Target, a bacterial protein containing a transcriptional coactivator p15 (PC4) C-terminal domain, possibly shown only in part: MMNNTATKHEFACNAGKVTEYEVKKHIDTVMVGFRGFSKEVSIVKWNDKNPVFDIRAWRVSDRDGLQYPLRGITFSKEEFIKLREILNSIDVNCIDEYI

Starting binder, a nanobody (VHH): QWQLVESGGGLVQAGGSLRLSCTASGFTYRIEEMGWYRQTAGNEREWVAFINTRGDTDYADSVKGRFTISRDNAKNTVYLQMNSLKPEDTAVYYCAALTRYRPSQPLIRRFYWGQGTPVTVSS

A model of the two together, with the target as the first chain:
């Protein structure tokens, strides 16, 4: 029998607090791939640390139905403000020659 | 309470066709992705086909060219048209949906599964 019991998102692990996460705020989705893949911009609390800005891929597993963080990077508030300035300075009409 | 209800399974001769359907109801959030998985006794569940809200599709190699997934957004229903069926297609077919989980947590997504509909392809 498939397990259709709703599972709580907040505890994707029991191995320790290093892998615990709580998404405090979902800012927006950069892209949605297939089979539960997405790239998100969020504010995330990792373990017992203060929430940080986070840009990361995520996978919703089709084996247990739970959402797992993949590769990504965190930013302090000051770093994220600087990132925003950098991204806003990009001339998107000029990037096609590199991509 | 959410539900995913599969129908359309049954017994069919090799080379024949079946059309499975899955109707979703009771979900709080719009379903972003729907698909089909299948399982034979003693084996892990195998992905078959997938469709998103824009109509983009993908298929497992073993069914490409024979199976077609489609969606009726007005009925919140997904279909799997299975043509040129082979005995190897015999399995329990499960509908799957991917949607947001709950409003009290930032927009976490989950897979949800139906109860399955058996398909038997006789030689």
């Amino acid at each position: 029998m498939m397990n259709n019991t709703a599972t709580k998102h907040e505890f994707a692990c029991n191995a320790g607090k290093v892998t615990e996460y709580e998404v405090k705020k979902h800012i927006d989705t950069v892209m949605v791939g297939f089979r539960g893949f997405s790239k998100e911009v969020s504010i995330v609390k990792w373990n017992d640390k203060n929430p940080v800005f986070d840009i990361r891929a995520w996978r919703v597993s089709d084996r247990d139905g739970l959402q797992y963080p993949l590769r990504g990077i965190t930013f302090s508030k000051e770093e994220f403000i600087k990132l925003r300035e950098i991204l806003n300075s990009i001339d998107v009409n000029c990037i096609d020659e590199y991509i | 309470q959410w539900q995913l209800v599969e129908s359309g399974g049954g017994l069919v001769q090799a080379g024949g066709s079946l059309r499975l359907s899955c109707t979703a109801s009771g979900f709080t959030y719009r379903i972003e992705e729907m698909g089909w998985y299948r399982q034979t006794a003693g084996n892990e569940r195998e992905w078959v086909a997938f469709i998103n809200t824009r109509g983009d599709t993908d298929y497992a190699d073993s069914v490409k060219g024979r199976f077609t997934i489609s969606r009726d957004n007005a009925k919140n229903t997904v279909y799997l048209q299975m043509n040129s069926l082979k005995p190897e297609d015999t399995a329990v077919y499960y509908c799957a949906a991917l949607t947001r989980y709950r409003p009290s947590q930032p927009l976490i997504r989950r897979f949800y599964w139906g109860q399955g509909t058996p398909v038997t392809v006789s030689s």

The site lies mostly on the target's strands, taking in H9, V23 to H26, T29, V32 to F34, F37, S38, E40, V60, S61 and G65 to Q67. Target loops add A6, T7, R35, G36 and D62 to D64. Both chains are numbered sequentially, so nanobody positions follow no antibody scheme.

All structures and binding effects here are computed, and would have to be confirmed by experiment. Each variant is made from the best design so far, called the reference, and compared with it.

F111L changes a residue near the end of CDR3. The starting nanobody cannot be placed reliably on the target, so F111 has no contacts to assign. The mutation is predicted to stabilize the complex, and the variant becomes the reference. L111 rests against target G65, and their backbones form a hydrogen bond. Glycine leaves the target's main chain exposed, and leucine may allow a closer approach than the bulkier phenyl ring does.

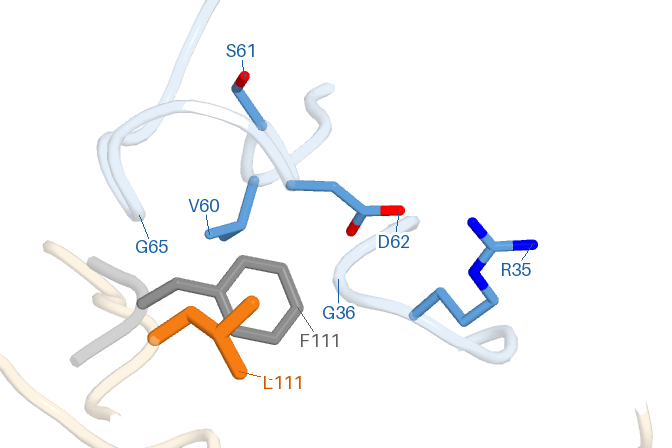
F111L near target V60, D62 and G65, with the old side chain in gray, the new one in orange and target residues in blue. Dashes in these pictures mark polar contacts in a single prediction; the text goes by what most predictions agree on, which may be fewer bonds.

E33I+P106A alters CDR1 and CDR3 together. Binder E33 lies against target F34 and hydrogen-bonds to the backbone of target R35, while binder P106 sits on target V23. The pair is superior by the score, and both mutations are carried forward. I33 gives up the hydrogen bond but stays on F34, and A106 only grazes V23. Elsewhere, binder E44 meets target R63, and binder R109 moves a hydrogen bond from target S38 to T29. Isoleucine is plausibly a better neighbor for an aromatic ring than glutamate, but neither mutation can be credited alone.

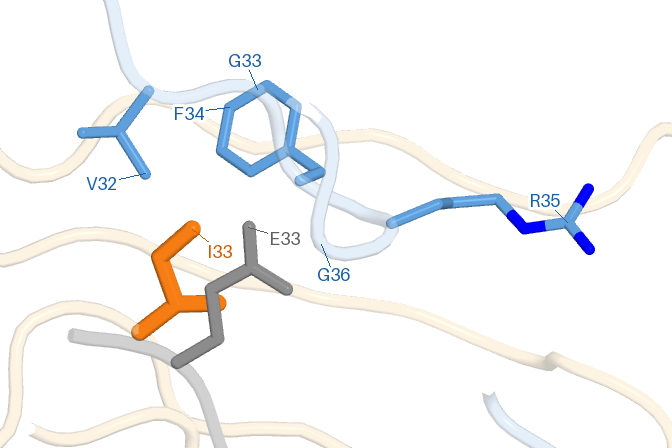
E33I beside target residues V32 to G36.

D58L replaces a CDR2 aspartate that also leans on target F34. It is predicted to destabilize the complex severely, and D58 stays. The nanobody no longer has a dependable placement. Although leucine looks like a natural partner for phenylalanine, this position may need a polar or negative group, perhaps because target R35 is nearby.

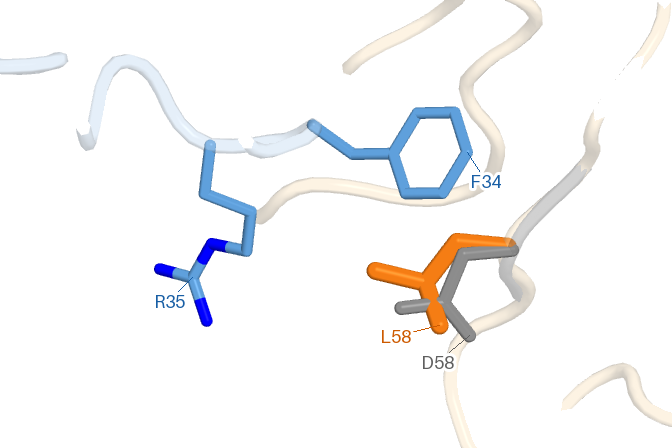
D58L laid onto the reference pose, with target F34 and R35.

D56L makes the same exchange at another CDR2 aspartate in contact with target F34. This variant is far inferior by the score and is dropped. No reliable binding mode remains to be inspected. The aspartate may help shape the CDR2 turn, a role that its contact with F34 would not reveal.

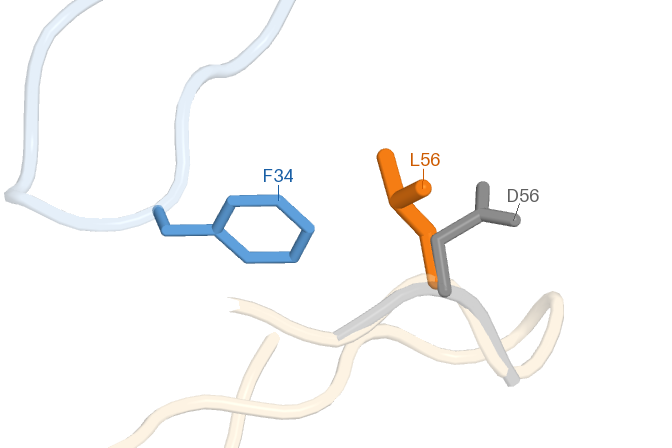
D56L superimposed on the reference pose, next to target F34.

D56N swaps that aspartate beside target F34 for its neutral amide. Binding is predicted to weaken sharply, so the reference keeps D56. Once more the position of the nanobody is uncertain. Since asparagine has nearly the same size and shape, the two mutations at this position suggest that the carboxylate itself matters, although the contacts do not show why.

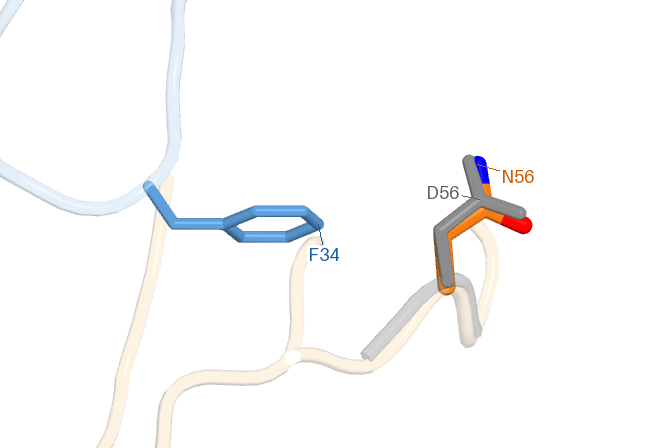
D56N overlaid on the reference pose, with target F34.

R102Y puts an aromatic ring in place of a CDR3 arginine that has no consistent contact with the target. The change is predicted to strengthen binding and joins the reference. Y102 lies against target H26. Binder L107 gains contact with target E40 and a hydrogen bond from its backbone to target Q67, and binder R109 bonds to the backbone of target G36. In exchange, R109 loses its hydrogen bond to target T29 and its salt bridge with E40, and binder E44 leaves target R63. The pairing of the tyrosine and histidine rings probably helps seat CDR3 along the strands.

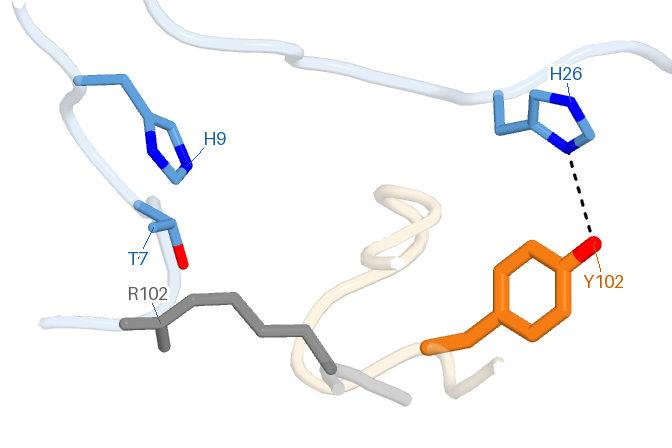
R102Y with target T7, H9 and H26.

R100E reverses the charge of a CDR3 residue that only brushes target T29, V32 and E40. Predicted binding is essentially unchanged, and R100 is retained. E100 finds no lasting partner. Binder R109 regains its links to target T29 and E40 and touches V32, while binder L107 loses its contacts with target E40 and Q67, and binder R45 loses a hydrogen bond to the backbone of target R63. These gains and losses may roughly cancel.

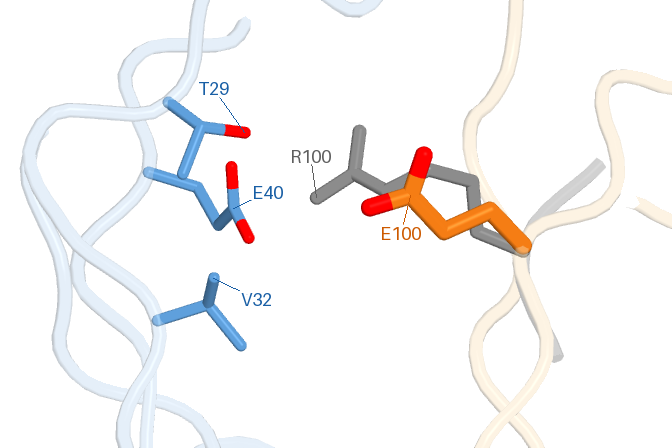
R100E near target T29, V32 and E40.

A106V enlarges the CDR3 alanine, which in the current reference rests on target V23. The variant is inferior by the score and is set aside. Valine still touches V23, but binder R45 loses its bond to the target R63 backbone, and binder N52 comes off target F34. A branched side chain here may nudge the nanobody enough to loosen contacts in other parts of the site.

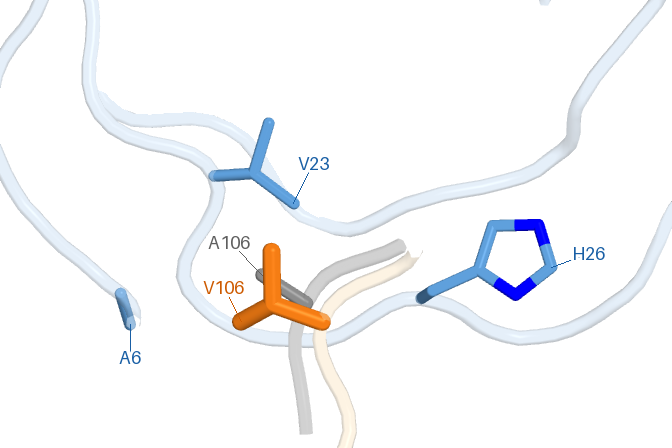
A106V among target A6, V23 and H26.

S104G+A106P removes a CDR3 serine side chain that touches target T5 and restores proline in place of the alanine on target V23. Together the mutations are predicted to destabilize the complex, and neither is kept. The nanobody shifts, leaving G104 without a regular contact and P106 just within reach of V23. Target H26 loses both the ring of binder Y102 and its backbone pairing with binder Q105. Binder R109 trades target G36 for T29 and E40. Glycine frees a backbone while proline restricts it, so either could have reshaped the loop.

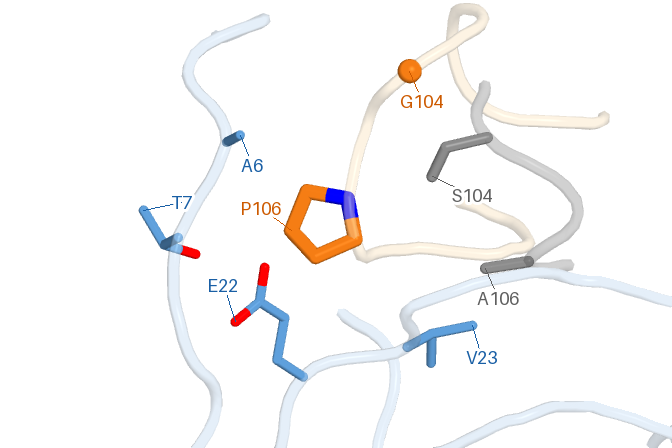
S104G+A106P near target A6, T7, E22 and V23, with the reference binder laid onto the new pose.

T57F+A106M enlarges both a CDR2 threonine that skims target F34 and the CDR3 alanine on target V23. The combination is predicted to weaken binding, so the reference stands. F57 makes no more of F34 than threonine does, and M106 leaves V23 for target T5 and T7. The two effects cannot be separated, but the result agrees with the other variants at binder position 106 in suggesting that a small residue fits best.

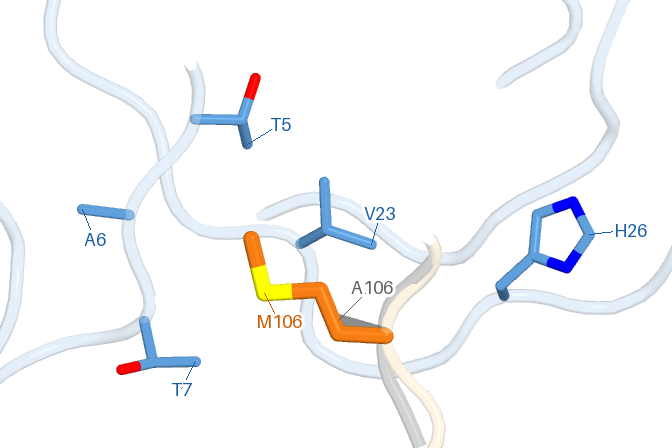
A106M with target T5, T7, V23 and H26.

R109Y replaces a CDR3 arginine that hydrogen-bonds to target S38 and the G36 backbone, lies along target V60, and bonds through its own backbone to target Q67. By the score the variant is far inferior, and R109 remains. Y109 settles against target V32 in a shifted pose. Binder Y102 and Q105 lose their hold on target H26, and binder R45 loses its bond to target R63. A rigid phenol probably cannot reproduce the flexible reach and multiple hydrogen-bond donors of arginine.

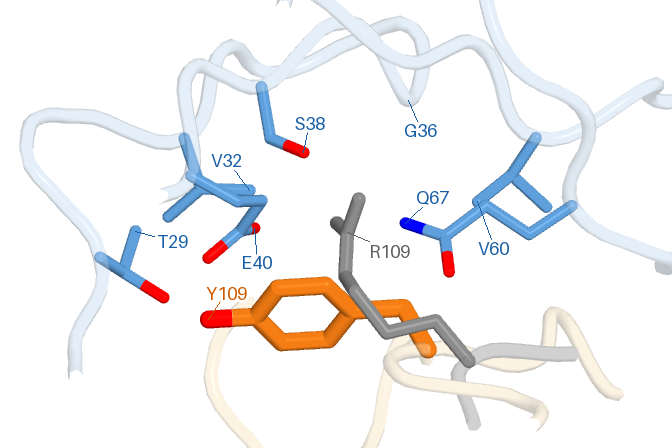
R109Y amid target V32, G36, S38, V60 and Q67.

P103E introduces an acid at a CDR3 proline with no persistent target contact. It is predicted to stabilize the complex, and this variant becomes the reference. E103 makes only glancing contact with target A6 and T7, while binder R45 loses its bond to target R63 and binder L107 leaves target E40. These contacts do not explain the gain. One possibility is that removing the proline lets the loop adopt a more favorable shape.

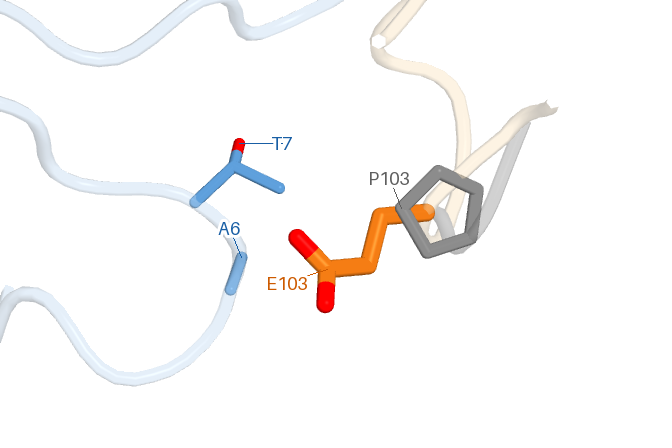
P103E beside target A6 and T7.

Q105D shortens a CDR3 glutamine that lies against target K25, hydrogen-bonds to it, and pairs backbone to backbone with target H26. The score puts the variant about level with the reference, which keeps Q105. D105 loses the hydrogen bond to K25 but preserves the packing and the backbone pairing. The main chain may be what counts most here, or attraction to the lysine may offset the lost bond.

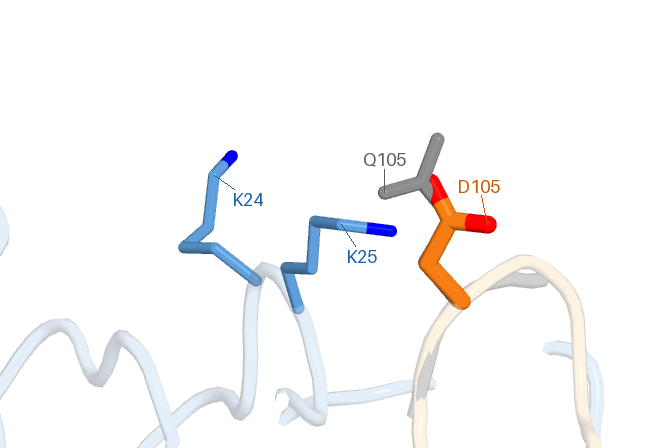
Q105D next to target K24 and K25.

L98F places a larger hydrophobic residue near the start of CDR3, where leucine touches target V60. The predicted stability of the complex hardly moves, and the mutation is not adopted. F98 keeps V60 and also reaches target R35 and G36. However, binder Y37 loses its hydrogen bond to target D62, binder F50 comes off R35, and binder R109 loses its bond to target S38. The ring appears to win its extra contact at the expense of its neighbors.

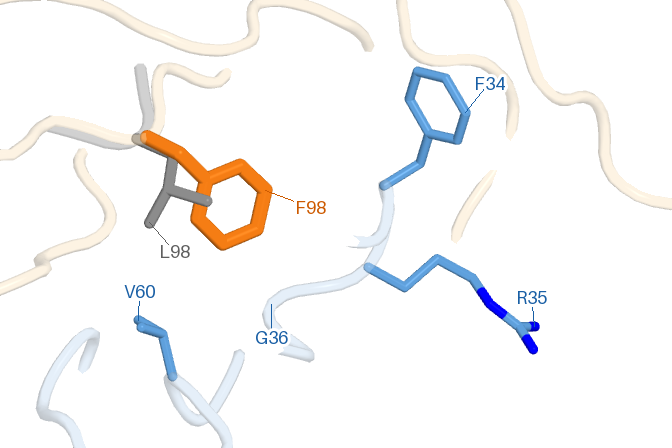
L98F with target F34, R35, G36 and V60.

R109F substitutes a phenyl ring for the CDR3 arginine that lies along target V60 and forms hydrogen bonds with target G36, S38 and Q67. The mutation is predicted to weaken binding greatly, and the reference keeps R109. The nanobody moves to a different pose, in which F109 rests on target Y21 and L66 and pairs backbone to backbone with Y21. Binder Y37 loses its hydrogen bond to target D62. Taken with R109Y, this suggests that the hydrogen bonds of the arginine side chain help fix the nanobody's position in a way that neither aromatic residue can.

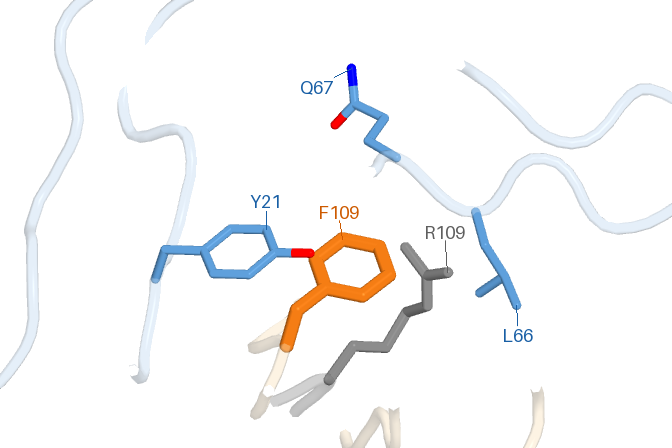
R109F near target Y21, L66 and Q67, with the reference binder laid onto the new pose.

D58E lengthens the CDR2 aspartate on target F34 by one methylene group. This has no clear effect on predicted binding, and D58 stays in the reference. Glutamate maintains the contact with F34. Set beside D58L, the result suggests that charge or polarity matters more at this position than exact length.

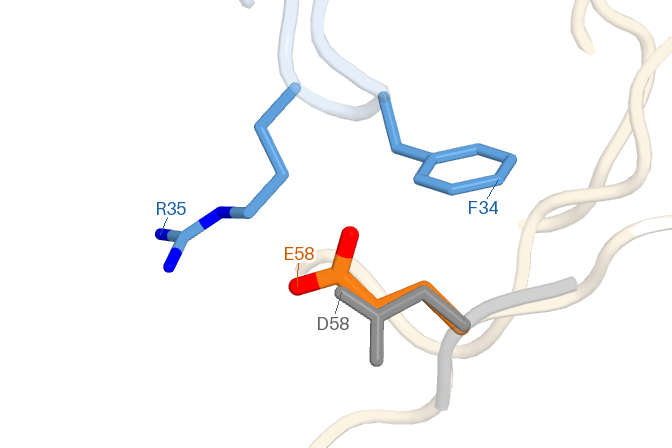
D58E alongside target F34 and R35.

T57I makes the CDR2 threonine at the fringe of target F34 hydrophobic. The variant is neither clearly superior nor inferior by the score, so T57 is kept. Isoleucine likewise only skims F34, and binder E44 picks up a contact with target R63. Neither isoleucine nor phenylalanine engages F34 more closely from here, which suggests that the position is poorly placed to add packing.

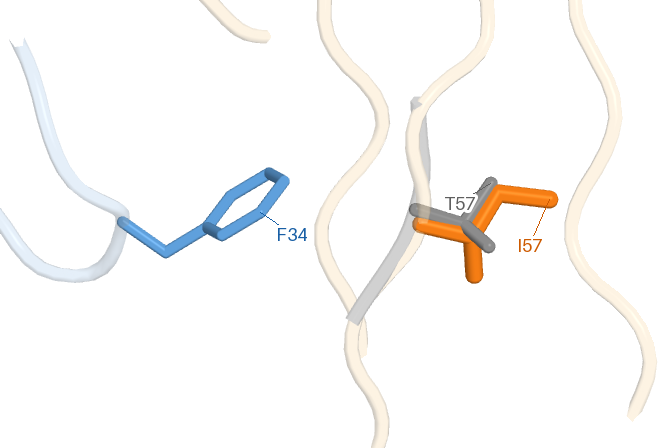
T57I next to target F34.

The best design overall carries E33I+R102Y+P103E+P106A+F111L. It is far superior to the starting nanobody by the score, and its interface is predicted with confidence.

Final binder: QWQLVESGGGLVQAGGSLRLSCTASGFTYRIEIMGWYRQTAGNEREWVAFINTRGDTDYADSVKGRFTISRDNAKNTVYLQMNSLKPEDTAVYYCAALTRYYESQALIRRLYWGQGTPVTVSS

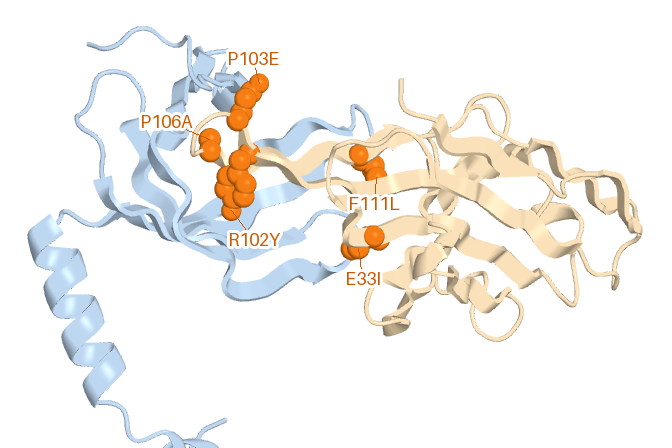
The whole final complex, with the target in pale blue, the binder in pale orange and the side chains that differ from the start as orange spheres.

The predictions favor a binder whose CDR3 spans the target from V23 and H26 to G65 and Q67. Arginine is preferred at binder position 109, where it ties together target G36, S38, V60 and Q67. On one side, target H26 takes the ring and a hydrogen bond from binder Y102, packing from L107 and backbone pairing from Q105, while a small alanine at binder 106 covers target V23. On the other, leucine at binder 111 pairs with the backbone of target G65, with the binder's framework residues Y37 and W113 against target D62. Glutamate is favored over proline at binder 103, for reasons that remain unclear.

Target F34 and R35 form the other main patch, met by binder I33, W47, F50, N52 and D58. Despite the aromatic character of F34, the predictions favor aspartate at binder 56 and either acid at 58. They argue against removing those charges, placing an aromatic residue at 109 or enlarging 106, and they show no benefit from extra hydrophobic bulk at 57 or 98.